# Fitting a nanobody to alkyl hydroperoxide reductase E

Our target is alkyl hydroperoxide reductase E from Actinomycetota: MTSSPAPGDPAPDFTLPDTHGTPTTLSDLRGTPVLVVFVPFAFSGTCTGELCALRDNIEDFETAGVRLLVISTDAVFTLKAWQAAEGYQFDLLSDFWPHGAVARQYGVLDEDAGHALRGSFLIDGDGIVRWSVVNPRGQARDLEDYRRAVEEI

Our starting binder is a 123-residue nanobody: QVQLVESGGGMVQPGGSLRLSCAASGFTVSSYQMHWVRRAPGKGPEWVSTIMPRTGSIYYADSVKGRFTISRDNAKNTLYLQMNSLKPEDTALYYCAKNVLRTYGRPLEGAYWGQGTQVTVSS

This is the structural model for those sequences.
């Protein structure tokens, strides 16, 4: 339960609200590869830097046919404010309640601190994890690693 | 301008076969993620199959896996759906779709759709 899904594993399913409160369910996205990106906190410098890199290079993911879903334990309105402030065109999903339940399913909830670790999971059109990385809170993920991973999907 | 024209639908008995075509103009089919989507009477759109542009990876909905085959002919710029062992549940208006941008939508919300081609499976 606390282990992250490894390449070859089915991705745990989830339903989380987007910044408008609309449910997004992972299993509804079959046929489209999905990159799930967990972040610790909205508005933090490191998280903002990582998402700005994704925003500024969105064409790499669009060309590869990969949909981005960013998940944190922040509430919907916090994520909405962050999305508006930074102009993110990809979805931000709230794992606020039950608190961190999806991050826990993916083995990336820091149970003591109550936020997600920097876990990313590339999920193919059949719902199978093909690539993953899990970094501690203080270590940003590298955009080039995303590019390499999506090249194979 | 981007255009998608579906054809090849019709009436068949259960167990029958049909091959749907989607003739594309204004873009190269092999350069984009392409989908088949269907809308059954009284239901919303249902994703059927996807073919990826670069890798050619193919995905199917569980309800059609083993019975339907997506393919493309790059020389004719055409997407196909071979449908075998058809069931009454496959009755629907079938559309091909192109995803132009990776917005916040699902594959079923692609930027461009054809007019659709009707498939009716009844005894």
């Amino acid at each position: 339960m606390t282990s992250s899904p490894a390449p070859g594993d089915p991705a745990p399913d989830f339903t989380l609200p987007d910044t408008h409160g609309t449910p997004t369910t992972l299993s509804d996205l079959r046929g489209t590869p999905v990159l799930v990106v967990f972040v610790p906190f909205a508005f933090s410098g490191t998280c903002t830097g990582e998402l700005c890199a994704l925003r500024d290079n969105i064409e790499d993911f669009e060309t590869a046919g990969v949909r981005l879903l960013v998940i944190s334990t922040d509430a919907v309105f916090t994520l909405k404010a962050w999305q508006a402030a930074e102009g993110y065109q990809f979805d931000l999903l709230s794992d606020f309640w039950p608190h961190g339940a999806v991050a826990r399913q993916y083995g990336v909830l820091d149970e003591d601190a109550g936020h997600a670790l920097r876990g990313s999971f590339l999920i193919d059109g059949d719902g199978i994890v093909r690539w993953s990385v899990v970094n501690p809170r203080g270590q940003a993920r590298d955009l080039e690693d995303y590019r390499r991973a999506v090249e194979e999907i | 301008q981007v255009q998608l024209v579906e054809s090849g639908g019709g009436m068949v008995q259960p167990g029958g076969s049909l091959r749907l075509s989607c003739a594309a103009s204004g873009f190269t089919v092999s350069s984009y993620q392409m989908h088949w989507v269907r809308r059954a009477p009284g239901k919303g759109p249902e994703w059927v199959s996807t073919i990826m542009p670069r890798t050619g990876s193919i995905y199917y909905a569980d309800s059609v896996k083993g019975r339907f085959t997506i393919s493309r002919d790059n020389a004719k710029n055409t997407l196909y759906l071979q449908m075998n062992s058809l069931k009454p549940e496959d009755t629907a208006l079938y559309y091909c779709a192109k995803n132009v941008l990776r917005t916040y939508g699902r594959p079923l919300e692609g930027a461009y759709w054809g007019q659709g081609t009707q498939v009716t499976v009844s005894s």

Let's look at the site, numbering each chain sequentially rather than by an antibody scheme. The binder's CDR2 covers target loops around Gly31 and Gly125 and reaches the C-terminal Ile153. Its CDR3 meets target Asp28, Glu62, Arg67 and Phe90.

All structures and outcomes here are computed, not measured, and real binding may differ. Each variant is built on the best design so far, the incumbent.

## 1. Met52 to Glu, Tyr104 to Trp, Gly105 to Ser

Carrying these mutations, the binder is predicted to attach far less firmly. In the incumbent, Met52 rests against target Pro33 and Gly65, while the backbones of binder residues 104 and 105 hydrogen-bond to target Arg67. The variant has no reliable pose, so we can only suspect that a charge suits the methionine's niche poorly.

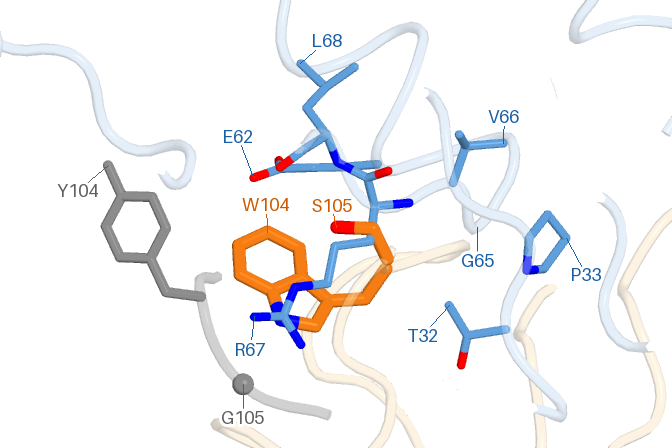
Tyr104 to Trp and Gly105 to Ser are overlaid on the earlier pose near target Arg67, with old side chains gray, new ones orange and target residues blue. Throughout, dashed lines are the polar contacts of just the one model drawn; a bond that most other predictions lack is treated as absent in the text.

## 2. Ser57 to Lys, Tyr59 to Asn, Tyr104 to Thr

We examine this variant's predicted binding and find a large loss. Binder Tyr59 lies across target Gly31 and Asp124 to Asp126, and binder Tyr104 against target Gln89 and Phe90. No dependable pose emerges, plausibly because two broad rings disappear together.

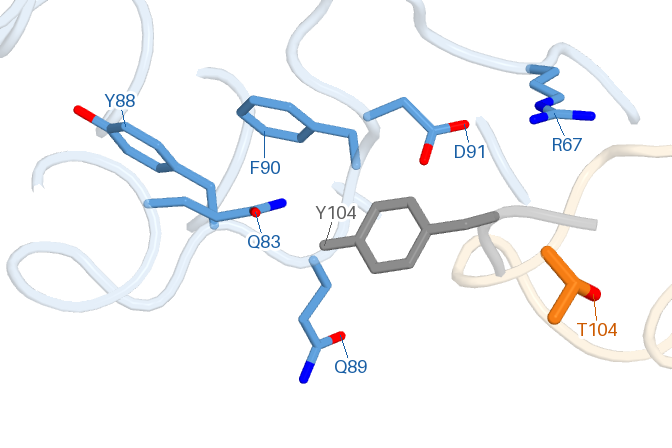
Tyr104 to Thr is overlaid on the earlier pose beside target Gln89 and Phe90.

## 3. Arg54 to Tyr, Arg102 to Lys, Gly105 to Asn

Benchmarked against the incumbent, this variant ranks far lower for predicted binding. The three original residues hydrogen-bond to target Glu151, Glu62 and Arg67, respectively. The new contacts are uncertain, but replacing glycine could strain a backbone that itself does the bonding.

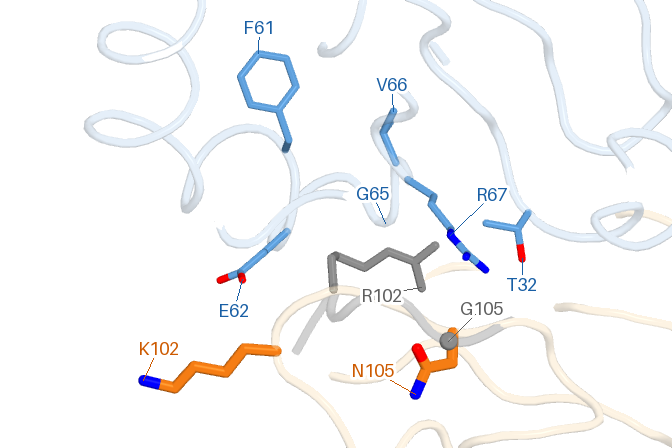
Arg102 to Lys and Gly105 to Asn appear with target Glu62 and Arg67.

## 4. Gln33 to His, Leu101 to Trp

With this pair, the binder is expected to bind far less avidly. Binder Gln33 only grazes the target loop around Thr32, and binder Leu101 only grazes target Glu62. Those light contacts don't explain the loss, and the variant cannot be placed confidently.

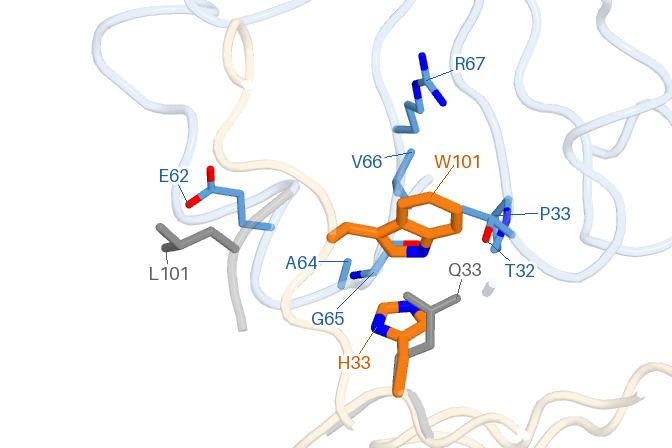
Gln33 to His and Leu101 to Trp are overlaid on the earlier pose near target Thr32 and Glu62.

## 5. Tyr59 to Phe, Pro107 to Gln

Carrying both mutations, the binder is modelled as holding much less firmly, with no settled pose. Phenylalanine keeps the ring that covers target Gly125 but drops its hydroxyl. Binder Pro107 merely brushes target Arg30 and Thr32, yet may stiffen CDR3. Either loss could matter.

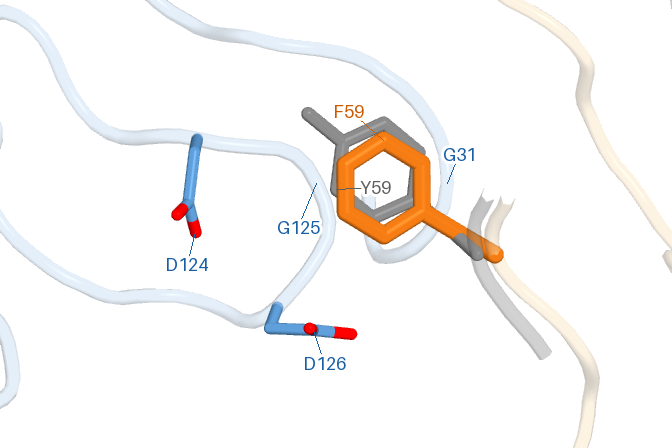
Tyr59 to Phe appears with target Gly31 and Asp124 to Asp126.

## 6. Tyr59 to Leu, Arg102 to Lys

Here, computed binding shows a large loss against the incumbent. Lysine preserves the charge beside target Glu62, whereas branched leucine may cover the target's glycine-bearing loops less well than a flat ring. Without a trustworthy pose, that remains a guess.

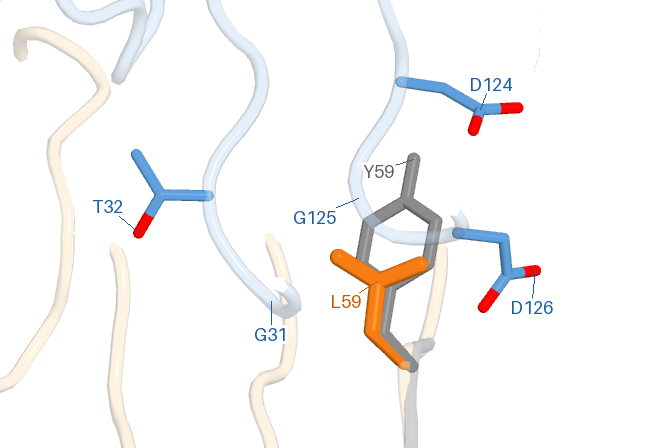
Tyr59 to Leu is overlaid on the earlier pose near target Gly31 and Gly125.

## 7. Ser57 to Asn, Arg106 to Lys

Set against the incumbent, this variant ranks higher for predicted binding. Binder Ser57 just skims target Ile153, while the longer Asn57 hydrogen-bonds to the backbone of target Glu152. Meanwhile, binder Arg106's salt bridge to target Asp28 disappears, and lysine finds no lasting partner. The new bond may outweigh that loss, though we cannot separate the two. Both mutations go forward.

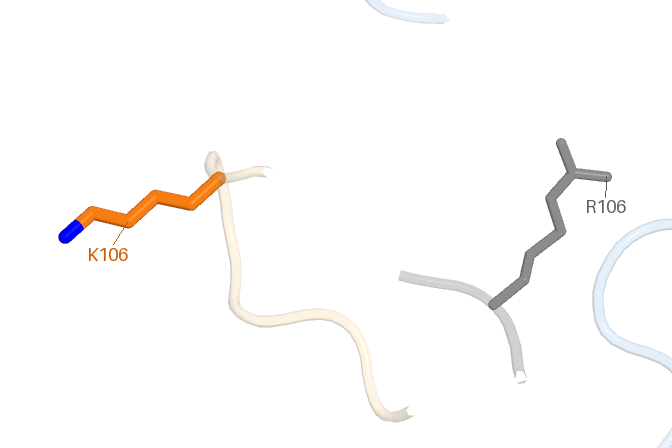
Arg106 to Lys is shown with the old binder overlaid on the new pose and no target residue near enough to draw.

## 8. Asn57 to His, Tyr59 to Pro

With these mutations, we expect far less avid binding. They replace both the amide bonded to target Glu152 and the ring over target Gly125. No clear pose results, and proline, lacking a backbone NH, may also distort the binder's strand.

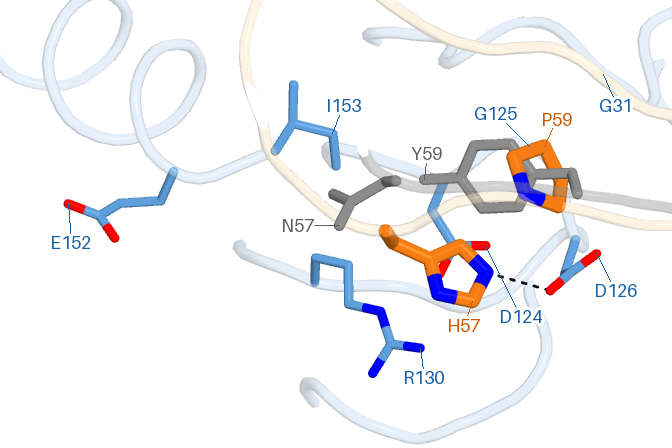
Asn57 to His and Tyr59 to Pro appear with target Gly125, Glu152 and Ile153.

## 9. Met52 to Leu, Asn99 to Gln, Glu109 to Asp

Carrying this trio, the binder is predicted to attach far more firmly. Binder Leu52 keeps methionine's contact with target Pro33 but not Gly65. Binder Gln99 now brushes target Thr32, and position 109 still makes no stable contact.

Now look elsewhere. Binder Pro53 gains packing against target Ala64, and binder Thr103 against target Phe61. Binder Gln33 moves its hydrogen bond from the backbone of target Gly65 to that of Gly31, while binder Thr50 and Tyr104 each lose a bond to target backbone. The benefit may come from this resettling, with no single mutation to credit. All three join the incumbent.

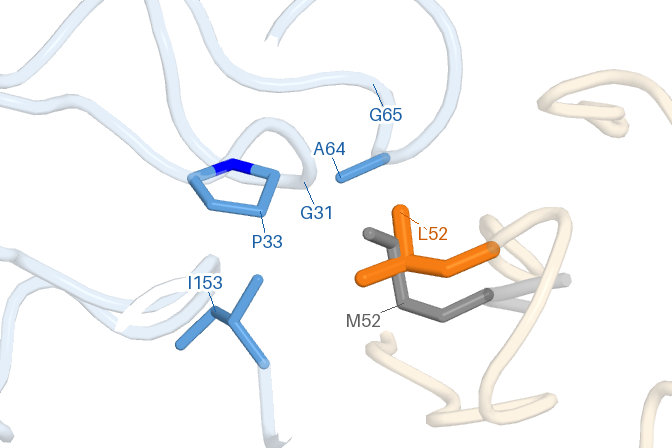
Met52 to Leu appears with target Pro33, Ala64 and Gly65.

## 10. Asn57 to Ser, Thr103 to Ser, Gly105 to Ser

When we examine modelled binding, the result is a large loss. The incumbent's Thr103 nestles among target Ile58, Phe61, Glu62 and Leu68, hydrogen-bonding to the backbones of target Leu68 and Gln89. Serine makes only glancing contacts, suggesting that threonine's methyl helps seat the loop in this largely hydrophobic patch.

Binder Ser105 also loses glycine's backbone bonds to target Arg67 and Asp91, and binder Ser57 bonds to target Ile153 instead of Glu152. A new salt bridge from binder Arg102 to target Glu62 does not compensate.

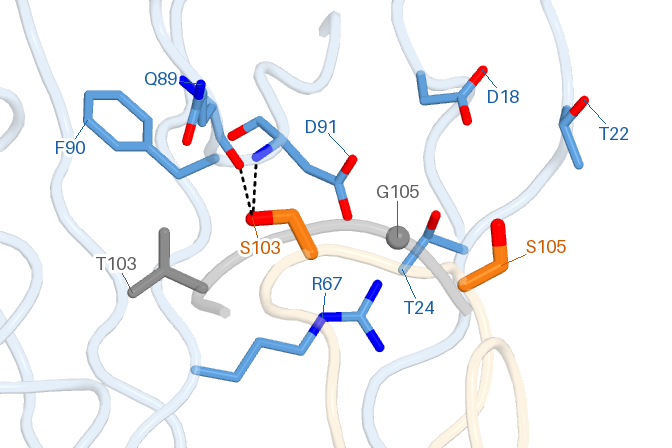
Thr103 to Ser and Gly105 to Ser appear near target Arg67, Gln89 and Asp91, with the old binder overlaid on the new pose.

## 11. Asn57 to Ser, Thr103 to Ser, Tyr104 to Arg

Compared with the incumbent, this variant ranks lower for computed binding. Binder Ser57 loses the bond to target Glu152, and binder Ser103 again gives up threonine's packing. Arginine leans on target Asp91, leaving tyrosine's partners, Gln89 and Phe90. Keeping binder Gly105 might explain the milder loss, but so might the arginine.

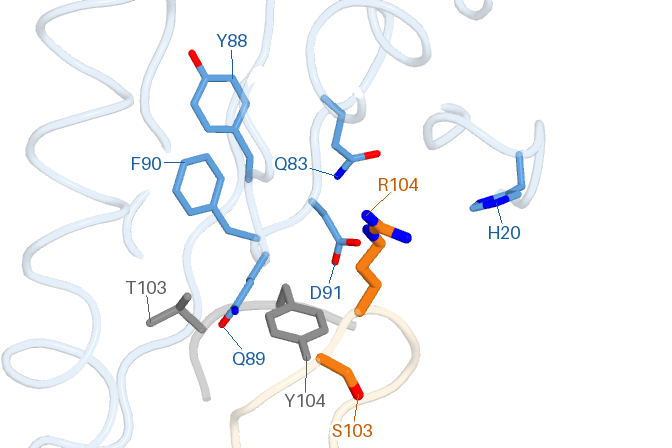
Thr103 to Ser and Tyr104 to Arg appear near target Gln89 to Asp91, with the old binder overlaid on the new pose.

## 12. Pro53 to His, Thr103 to Asn, Pro107 to Gly

With these three, the prediction is much less avid binding. The incumbent's prolines touch target Ala64 and Leu29. No convincing pose remains, perhaps because the loops loosen and polar asparagine suits the patch around target Leu68 poorly.

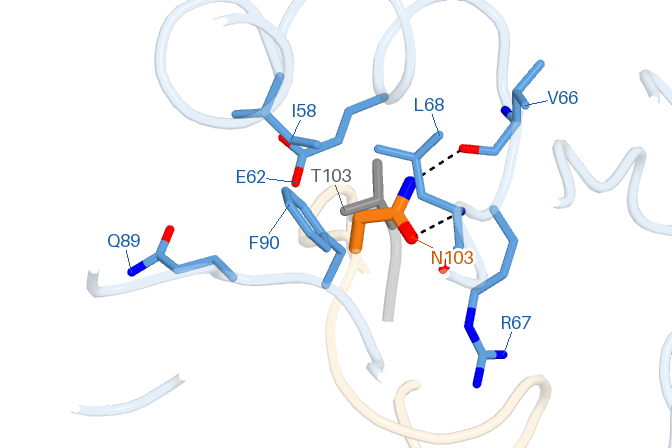
Thr103 to Asn appears with target Ile58, Glu62 and Leu68.

## 13. Tyr59 to Leu, Tyr104 to Asp

Carrying this pair, the binder is expected to hold far less firmly. We again remove the rings covering target Gly125 and Phe90, and the pose becomes uncertain. Aspartate might additionally be repelled by target Asp91.

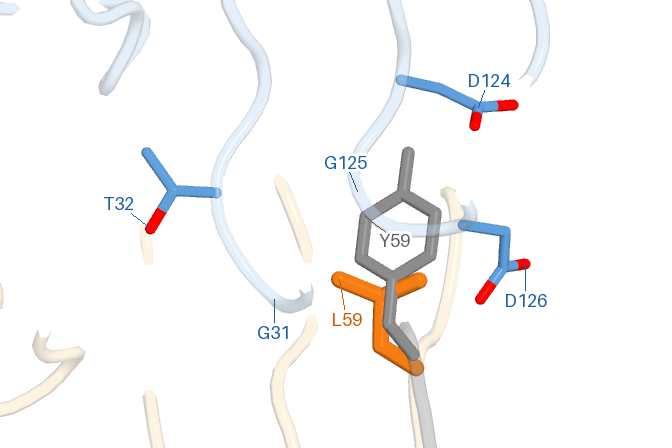
Tyr59 to Leu appears with target Gly31 and Asp124 to Asp126.

## 14. Pro53 to Ala, Leu101 to Lys

Checking predicted binding, we find a steep loss. Binder Pro53 sits against target Ala64, and binder Leu101 against target Glu62. Lysine could in principle pair with that glutamate, but no reliable pose supports this. Shape may matter more than charge here.

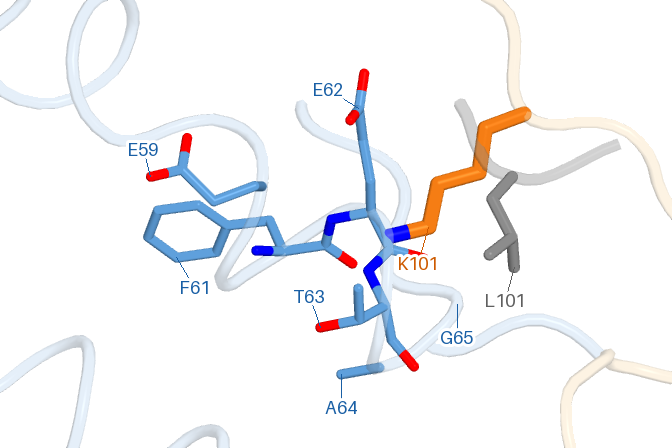
Leu101 to Lys is overlaid on the earlier pose near target Glu59 and Glu62.

## 15. Leu52 to Val, Pro107 to Asn

Benchmarked against the incumbent, this variant ranks far lower for modelled binding. Valine still meets target Pro33, but asparagine loses proline's contact with target Leu29. Notice that the unchanged binder Thr103 also stops packing against target Ile58, Phe61 and Glu62. Either mutation may have unseated CDR3.

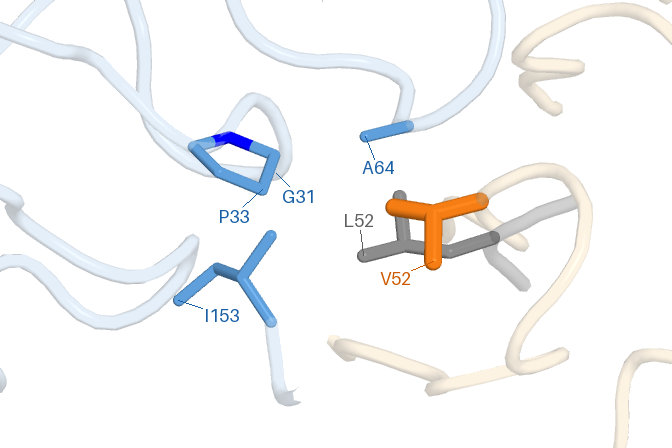
Leu52 to Val appears with target Pro33 and Ala64.

## 16. Thr55 to Tyr, Pro107 to Met

With these mutations, the binder is predicted to bind far less avidly. Binder Thr55 touches target Ile153 and hydrogen-bonds to its backbone, while binder Pro107 meets target Leu29. The variant's placement is unresolved, though tyrosine may be too long for that bond and methionine too flexible to replace proline.

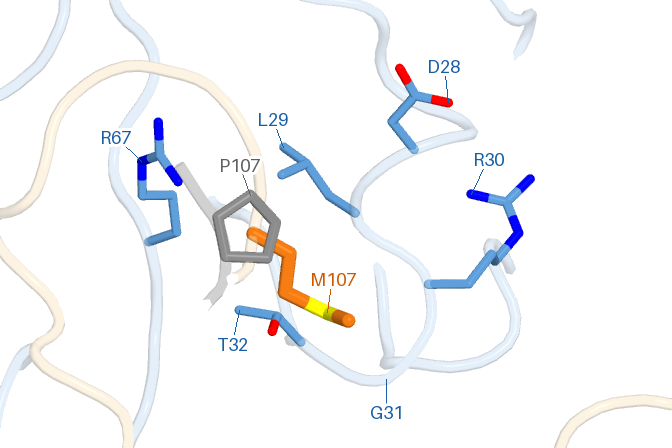
Pro107 to Met appears with target Asp28, Leu29 and Arg30.

## What this target wants

Our best design is variant 9, which carries Met52 to Leu, Ser57 to Asn, Asn99 to Gln, Arg106 to Lys and Glu109 to Asp. Its predicted binding is far better than the starting binder's, with moderate confidence in the interface.

Here is its sequence: QVQLVESGGGMVQPGGSLRLSCAASGFTVSSYQMHWVRRAPGKGPEWVSTILPRTGNIYYADSVKGRFTISRDNAKNTLYLQMNSLKPEDTALYYCAKQVLRTYGKPLDGAYWGQGTQVTVSS

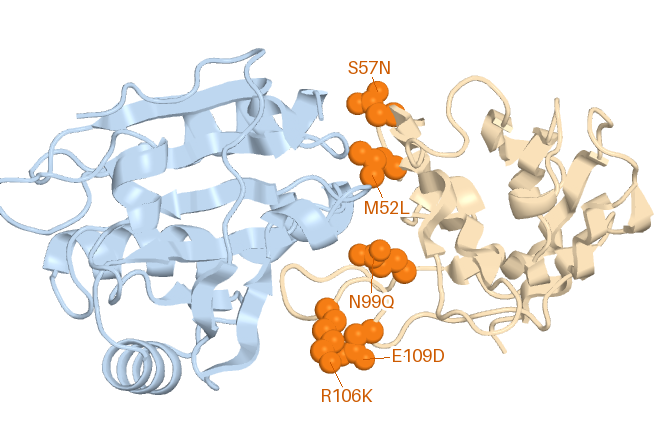
The final complex shows the target in pale blue, the binder in pale orange and the side chains that differ from the start as orange spheres.

Because mutations always come in groups here, preferences at single positions are inferences. In the binder's CDR3, the predictions favor threonine at 103 against the target's Ile58, Phe61 and Leu68 patch, tyrosine at 104 over target Gln89 and Phe90, and glycine at 105 for backbone bonding.

In CDR2, they favor leucine at 52 against target Pro33, tyrosine at 59 across the target's glycine-bearing loops, and compact polar side chains, Thr55 and Asn57, that bond to the target's C-terminal backbone. Binder Gln33 and Trp47 hold the loop around target Gly31.

The predictions discourage replacing those tyrosines, trimming binder Thr103, adding a side chain at 105, or giving up the binder's prolines at 53 and 107. Despite the site's many acidic residues, they favor close packing and backbone hydrogen bonds over added positive charge.